Engineer: The target is ribosome hibernation promoting factor from Bacteroidota, possibly a single domain of it: MNYTENYEGIKLDVQAVDIEISDAIQESIRKKIAKLKRHAKKIDSIDVYFKEEANQATNTKSVRMRVGVPGNDVFAQDEGDNWYQLLDNVEDKLVRQLQKK

The starting antibody Fv, numbered sequentially along each chain, is: VH: EVQLQESGPSLVKPSQTLSLTCSVTGDSDTVIDWSWIRKFPGNKLEYMGYITYSGDTHYHPSLKSRISITRDTSKNQHYLQLSSVTTEDTATYYCANDDLDYWGEGTLVTVSA VL: DIVLTQSPATLSVTPGDSVSLSCRASQSIDQILHWYQQKSHESPRLLIKYATYLLSGIPSRFSGSGSGTDFTLSINSVETEDFGMYFCQQVDDDPSTFGGGTKLEIK

In silico complex, binder last:
């Protein structure tokens, strides 16, 4: 499942190849954008990549996120077994990077 | 580690305004939205509302006409005001961060004539 | 408001027993449900986020499962420090709401 939307002036691109992500996960992404906006003067774009490995018993899920800002972009990723917690973890890493800019 | 501590009067008369302060201390690596939660006699928990880092507020609909959450970022404090209290507002009041993994110790507020 | 119904209201067990606590939501909340423990005279302690994610520092005898409307907190081999109240919370829809709690007590 892949989609692009303009969310509050930010180009959001979500890629989840061969994965169905729920409406609740999509709404969680939008809430994360609202929190990220508090830590940057301007966000131009956000990419979110979901990946799942069928051949592993644990840590089958990964999330990677890029936040496009003036200057250098910030990136974070994490692996685990719960999409919502991975989004929380990746957001926390991105917030820390944005606070240092 | 983040530490939260509630303070304010333990007894409030009906029709008055309940006012509580949450003081935040300790090391924080992130900006935190601040929440207020209360626990009634009988173990019922109610999420009252929160204030974001940017100052936006979100309130439980049943409290919207009586609640105000504000902050003073220079003091690392946020405040709860609940107006026109009745005995049904007797509860232990907690402040917490947005993830609810850090809670204050709680303060019992009794509303009684 | 999303209503969370916890059952049973009270569980009386002997240390070493394994138990399951139920939380049922009035509508689907996917996995956006958290579990808390509250012992006497203490603040709530977050145990599990998003139905299944066990927080660091929480004993591995705790686990969570479920999605949609039916959720379970499991404790494998209850220890004496586990007695107290357990609450579920949904954060999928505003206002966030809590279940009524399950009291885990010694038999």
């Amino acid at each position: 499942m892949n989609y692009t939307e303009n969310y509050e002036g930010i180009k959001l691109d979500v890629q989840a190849v061969d994965i169905e992500i729920s409406d609740a996960i999509q709404e969680s992404i939008r809430k994360k954008i609202a929190k990220l906006k508090r830590h940057a003067k301007k966000i131009d774009s956000i990419d979110v990549y979901f990946k799942e490995e069928a051949n592993q018993a644990t840590n089958t899920k990964s999330v990677r996120m890029r936040v496009g800002v003036p200057g250098n972009d910030v990136f974070a990723q994490d692996e685990g077994d719960n999409w919502y917690q991975l989004l929380d973890n990746v957001e926390d890493k991105l917030v820390r990077q944005l606070q240092k800019k | 580690e983040v530490q939260l501590q509630e303070s304010g009067p333990s007894l409030v008369k009906p029709s008055q305004t309940l006012s509580l302060t949450c003081s935040v201390t300790g090391d924080s690596d992130t900006v935190i939205d601040w929440s207020w939660i209360r626990k009634f006699p009988g173990n019922k928990l109610e999420y009252m509302g929160y204030i974001t880092y940017s100052g936006d507020t979100h309130y439980h609909p049943s409290l919207k006409s009586r609640i105000s959450i504000t902050r003073d970022t220079s003091k690392n404090q946020h405040y709860l005001q609940l107006s026109s209290v009745t005995t049904e507002d007797t509860a232990t009041y907690y402040c917490a961060n947005d993830d609810l993994d850090y809670w204050g110790e709680g303060t019992l507020v009794t509303v009684s004539a | 408001d999303i209503v969370l119904t916890q059952s049973p209201a009270t569980l009386s067990v002997t240390p070493g027993d394994s138990v399951s606590l139920s939380c049922r939501a009035s509508q689907s909340i996917d996995q956006i449900l958290h579990w808390y423990q509250q012992k006497s005279h203490e603040s709530p302690r977050l145990l599990i986020k998003y139905a299944t994610y066990l927080l660091s520092g929480i004993p591995s005898r705790f686990s969570g499962s479920g999605s949609g409307t039916d959720f379970t907190l499991s404790i494998n081999s209850v220890e004496t420090e586990d007695f107290g109240m357990y609450f579920c919370q949904q954060v999928d829809d505003d206002p966030s709401t809590f279940g009524g709690g399950t009291k885990l007590e010694i038999k």

Analyst: All structures and shifts in binding here are computed, not measured.

Engineer: What does light Y50F do?

Analyst: Light Y50, in CDR-L2, lies against target Y84, Q85 and D88, with a hydrogen bond to D88 and a backbone one to N82. The change is predicted to be very harmful. No reliable complex emerges. Phenylalanine lacks only the hydroxyl, so the bond to target D88 probably matters.

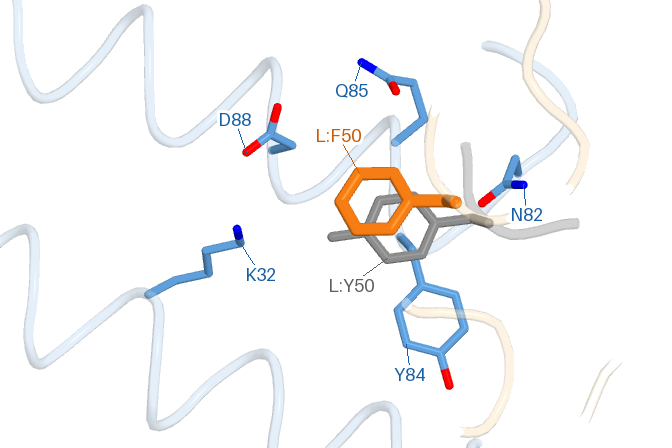
Light Y50F is shown with the old side chain gray, the new one orange, and target K32, N82, Y84, Q85 and D88 blue. Only one of the repeated predictions is pictured each time, with dashes for its possible hydrogen bonds; the text follows the consensus of the predictions, so the two can differ.

Engineer: What about light K49H with light Y53T?

Analyst: Light K49, a framework residue, forms a salt bridge with target D88, and light Y53 in CDR-L2 rests on target Q85. The pair is expected to reduce affinity sharply. The binding mode becomes uncertain; lost charge, lost ring packing or both could be responsible.

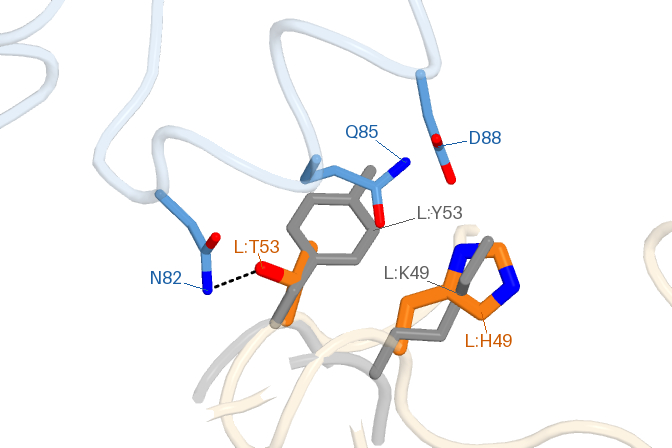
Light K49H and Y53T appear with target N82, Q85 and D88.

Engineer: And light Q31V with light Y50H?

Analyst: Light Q31, in CDR-L1, touches target Y84, as does the tyrosine, which also bonds to target N82 and D88. This variant is predicted to bind far worse. It has no dependable placement, and the two effects cannot be separated here.

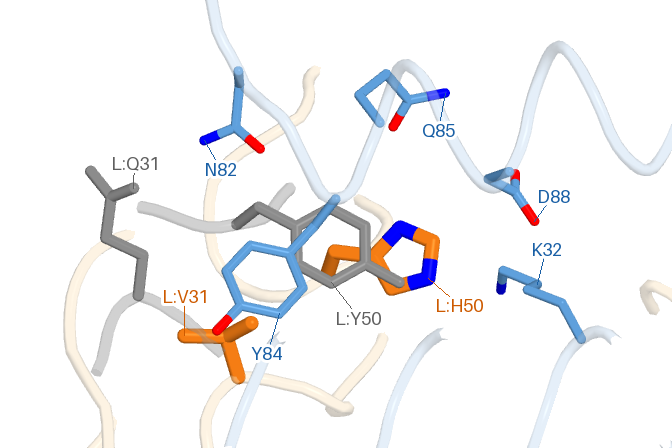
Light Q31V and Y50H are drawn with target N82, Y84, Q85 and D88.

Engineer: How does heavy Y53H fare?

Analyst: Heavy Y53, in CDR-H2, only grazes target R38. The change is predicted to be harmless, with no gain, and is not kept. Histidine makes no lasting contact, and there was probably little to lose.

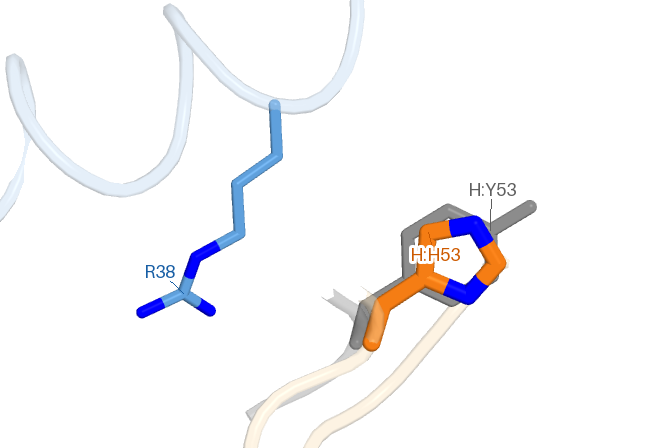
Heavy Y53H is shown with target R38.

Engineer: What happens with heavy D33L?

Analyst: This CDR-H1 aspartate forms a salt bridge with target R38. Replacing it is expected to hurt badly. The antibody no longer has a clear position on the target, plausibly because leucine, though similar in shape, offers the arginine neither a negative charge nor a side-chain hydrogen bond.

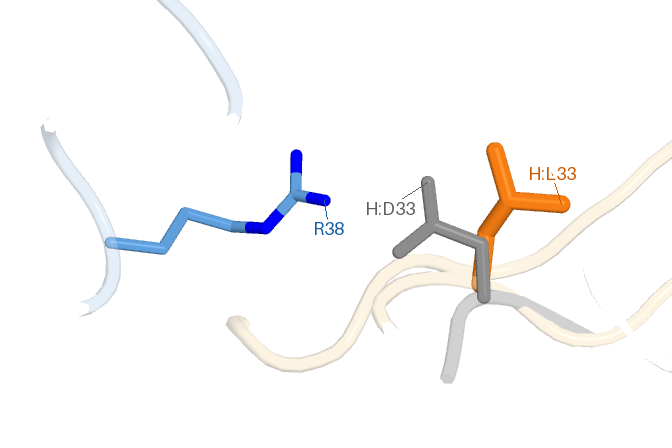
Heavy D33L is laid onto the earlier design's pose, with target R38.

Engineer: And light Y53I?

Analyst: The tyrosine lies against target Q85. The variant is predicted to bind much worse, and yields no trustworthy complex. Hydrophobicity alone seems insufficient here: a branched aliphatic side chain may not replace the broad face of a ring.

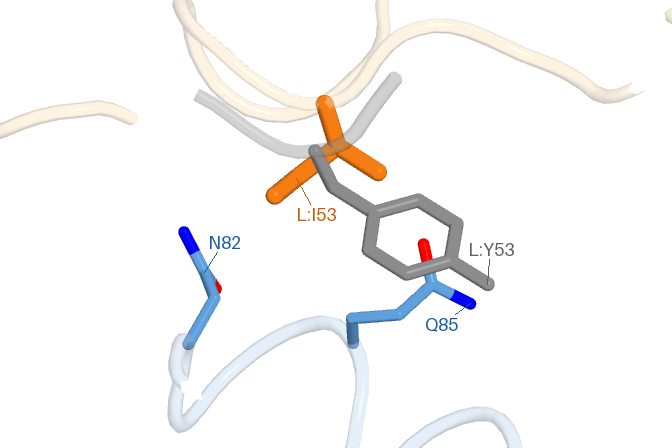
Light Y53I appears with target N82 and Q85.

Engineer: What does heavy D29E do?

Analyst: This CDR-H1 aspartate just brushes target Q99. Affinity is expected to stay about level, so the start remains the running best. Glutamate keeps the charge and finds no steady partner, which suggests a peripheral position.

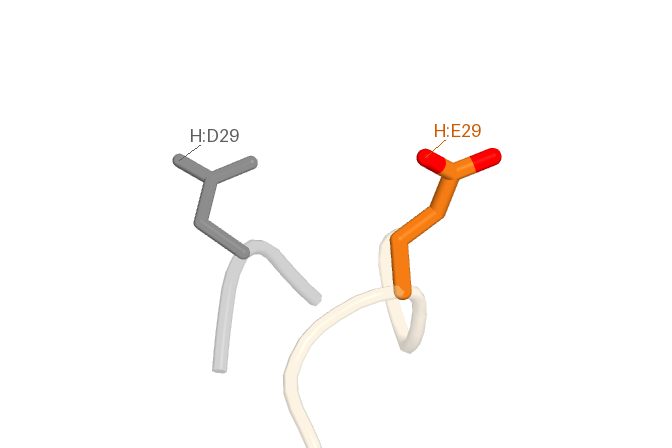
Heavy D29E is shown with the old binder laid onto the new pose and no target residue near enough to draw.

Engineer: How about heavy D33E with light Y50D?

Analyst: Heavy D33 pairs with target R38, while light Y50 covers target Y84, Q85 and D88. Together the changes are predicted to be very harmful, leaving the complex unresolved. Aspartate would remove the ring and bring a negative charge near target D88, and glutamate may be too long for the existing bridge, but neither is isolated.

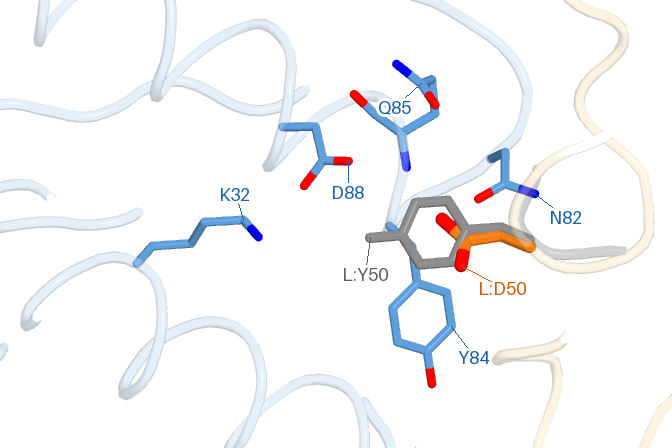
Light Y50D is laid onto the earlier design's pose, with target N82, Y84, Q85 and D88.

Engineer: And heavy S54W with light Q31I?

Analyst: Heavy S54, in CDR-H2, scarcely reaches target R38, and light Q31 leans on target Y84. This combination is expected to reduce affinity greatly. With no credible arrangement to inspect, the cause stays open: tryptophan might crowd the helix around target R38, or isoleucine might fit poorly beside target Y84.

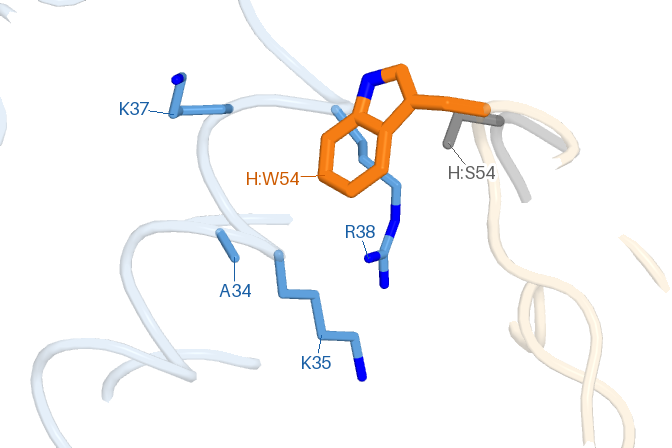
Heavy S54W is laid onto the earlier design's pose, with target A34, K35, K37 and R38.

Engineer: What about light Y50G?

Analyst: This is the tyrosine that bonds to target D88 and packs along its helix. Glycine is expected to hurt severely. No definite binding mode remains, probably because both ring and hydroxyl are gone, and the loop may also become more flexible.

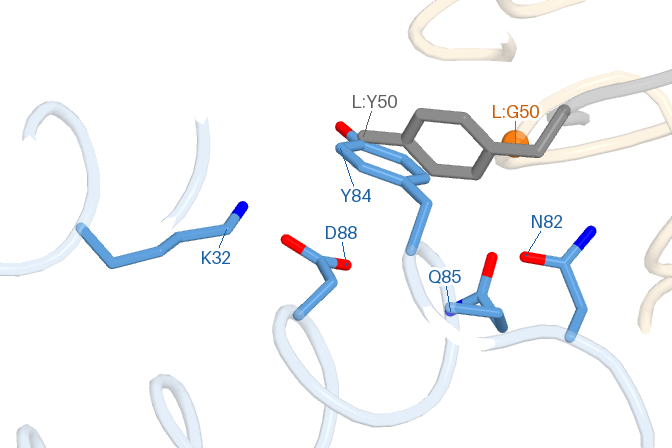
Light Y50G is drawn with target N82, Y84, Q85 and D88.

Engineer: And light Y50H by itself?

Analyst: The same contacts with target N82, Y84, Q85 and D88 are involved. The variant is predicted to bind far worse, with no reliable placement. Histidine is aromatic and can form hydrogen bonds, but probably cannot reach as far as the tyrosine hydroxyl. This change could account for the earlier result with light Q31V, whose own effect remains unknown.

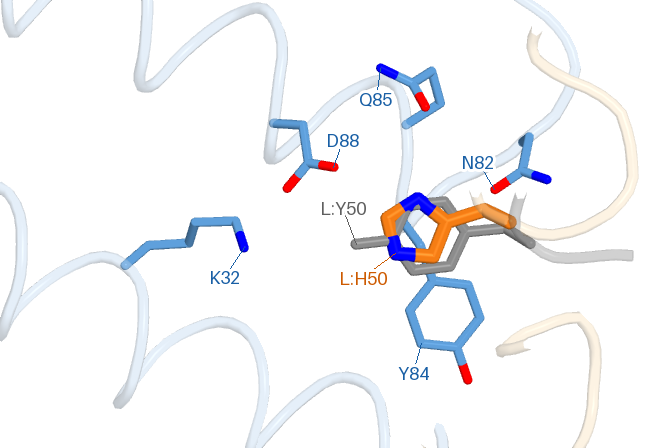
Light Y50H appears with target N82, Y84, Q85 and D88.

Engineer: How do heavy T30R and light D30E fare together?

Analyst: Heavy T30, in CDR-H1, has only a glancing contact with target R96. Light D30, in CDR-L1, sits against target A24 and Y84 and hydrogen-bonds to the latter. The pair is predicted to be highly harmful, and the docking becomes uncertain. Arginine might repel target R96, or the longer glutamate might misplace that bond.

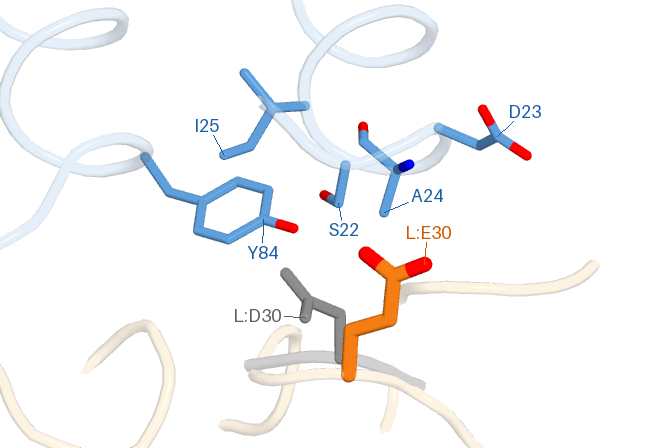
Light D30E is laid onto the earlier design's pose, with target S22, A24 and Y84.

Engineer: What does light D30Y do?

Analyst: The aspartate touches target A24 and bonds to target Y84. Tyrosine is expected to reduce affinity, so the start is still the running best. The new ring keeps contact with target A24 but loses Y84. Elsewhere, heavy Y50 gains a hydrogen bond to target R38 and light D92 a salt bridge to target K31, apparently without making up for that loss.

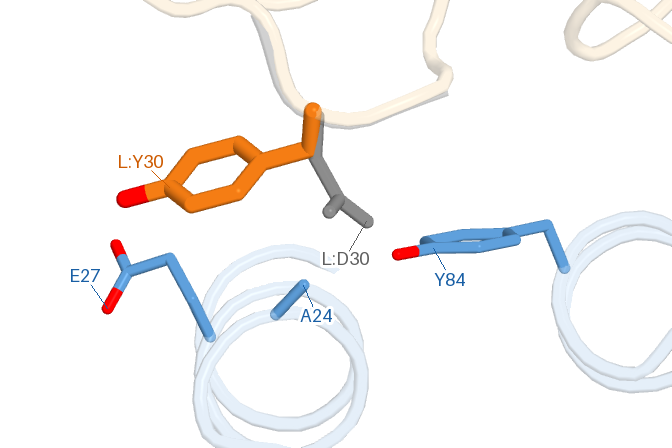
Light D30Y is shown with target A24, E27 and Y84, the old binder laid onto the new pose.

Engineer: And light D92F?

Analyst: In the running best, this CDR-L3 aspartate hardly meets target K31. The change is predicted to be helpful, and the variant becomes the running best. Light F92 makes a backbone hydrogen bond to target K31. That bond needs no ring, so the benefit may be indirect, perhaps from a better-seated loop or the removal of a poorly paired charge.

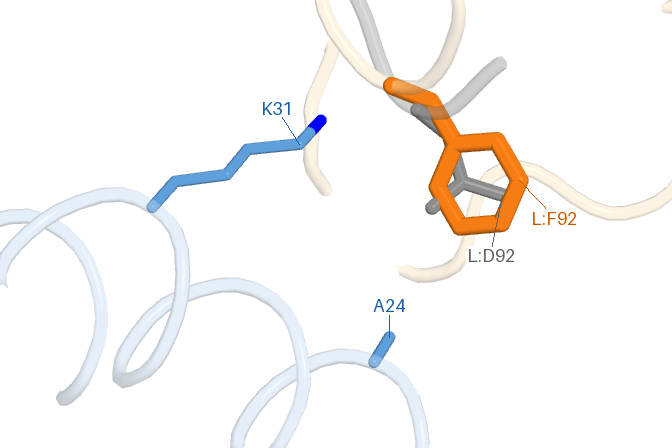
Light D92F is drawn with target A24 and K31.

Engineer: What about heavy V31F with heavy S54E?

Analyst: Heavy V31, in CDR-H1, rests on target H39 and Q99, while heavy S54 now has no stable partner. The pair is expected to enhance affinity, and both changes are carried forward with light D92F. Heavy F31 lies against target R38 and H39 and makes a backbone hydrogen bond to R38. Heavy E54 packs against the same arginine and forms a salt bridge with it. A ring and an acid both suit arginine's flat, positive group, though either change could supply most of the gain.

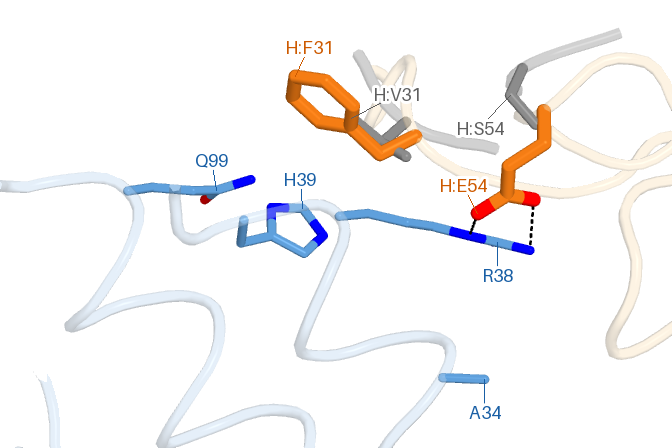
Heavy V31F and S54E appear with target A34, R38, H39 and Q99, the old binder laid onto the new pose.

Engineer: How does light I32L fare?

Analyst: This CDR-L1 isoleucine sits against target Y84. The variant is predicted to bind better and becomes the running best. Leucine touches the same residue, so the contacts do not explain the gain; moving the branch away from the backbone may ease the fit.

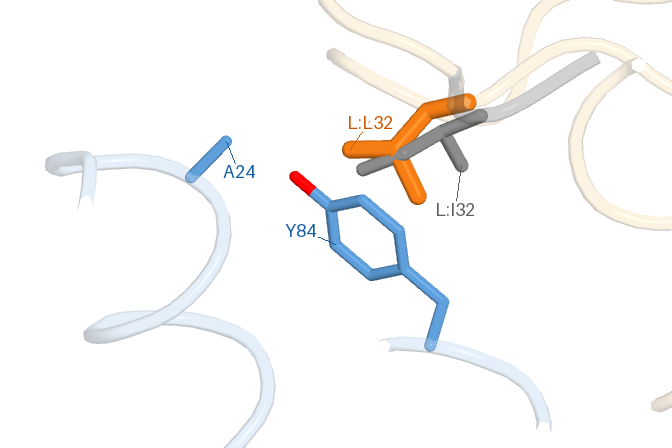
Light I32L is shown with target A24 and Y84.

Engineer: And light Y53D?

Analyst: The tyrosine still rests on target Q85. The change is expected to hurt and is not kept. Aspartate touches target N82 and Q85 and adds a hydrogen bond to N82, so extra contacts need not mean a better design. Since isoleucine also fares poorly here, the tyrosine ring probably provides packing that neither replaces.

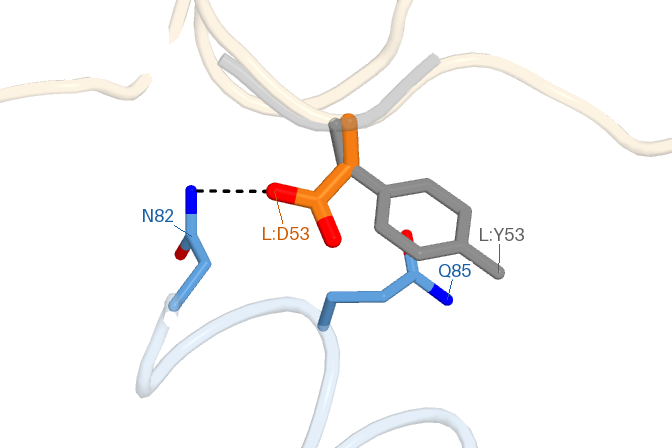
Light Y53D is drawn with target N82 and Q85.

Engineer: What happens with heavy D98Y and light Y50D?

Analyst: Heavy D98, in CDR-H3, forms a salt bridge with target K35, and light Y50 bonds to target N82 and D88. This variant is predicted to bind far worse, and no convincing complex forms. Losing the bridge may contribute, but every replacement of light Y50 fares badly, so the cost of heavy D98Y is unknown.

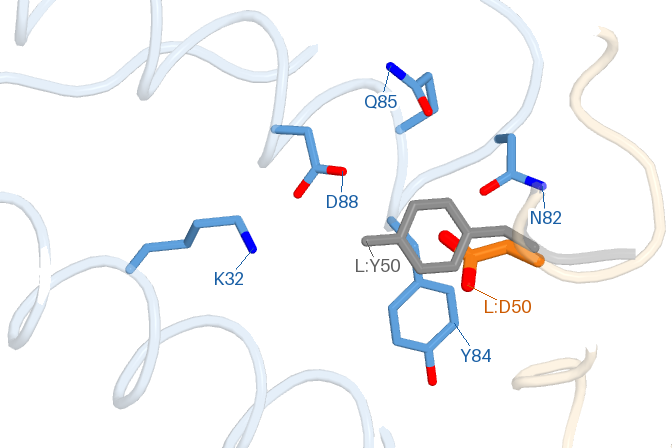
Light Y50D is laid onto the earlier design's pose, with target K32, N82, Y84, Q85 and D88.

Engineer: Which design is best overall?

Analyst: The one with heavy V31F and S54E and light I32L and D92F, which is predicted to bind far better than the start: VH: EVQLQESGPSLVKPSQTLSLTCSVTGDSDTFIDWSWIRKFPGNKLEYMGYITYEGDTHYHPSLKSRISITRDTSKNQHYLQLSSVTTEDTATYYCANDDLDYWGEGTLVTVSA VL: DIVLTQSPATLSVTPGDSVSLSCRASQSIDQLLHWYQQKSHESPRLLIKYATYLLSGIPSRFSGSGSGTDFTLSINSVETEDFGMYFCQQVFDDPSTFGGGTKLEIK

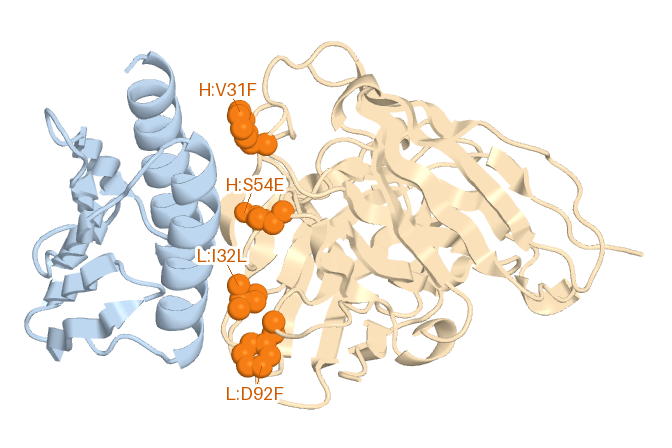
The final complex has the target in pale blue, the binder in pale orange and the changed side chains as orange spheres.

Engineer: What does this target want from a binder?

Analyst: The predictions favor acids and rings facing its basic helix. Heavy D33 and E54 pair with target R38, heavy F31 and Y53 pack against it, and heavy D98 pairs with target K35. Of these, heavy D33 has the clearest individual support.

Along target N82 to D88, they favor tyrosines at light 50 and 53, with light K49 bridging to target D88 and light T52 bonding to target N82. Around target Y84, they favor a short hydrogen-bonding aspartate at light 30 and leucine at light 32, alongside light Q31. At light 92 they prefer phenylalanine, which rests on target A24 in the final complex.

They argue against replacing either of those light tyrosines, even by phenylalanine at light 50, and against trading the acids at heavy 33 or light 30 for hydrophobic bulk. The predicted gains come from loosely engaged positions and adjusted packing, with the existing salt bridges and hydrogen bonds left in place.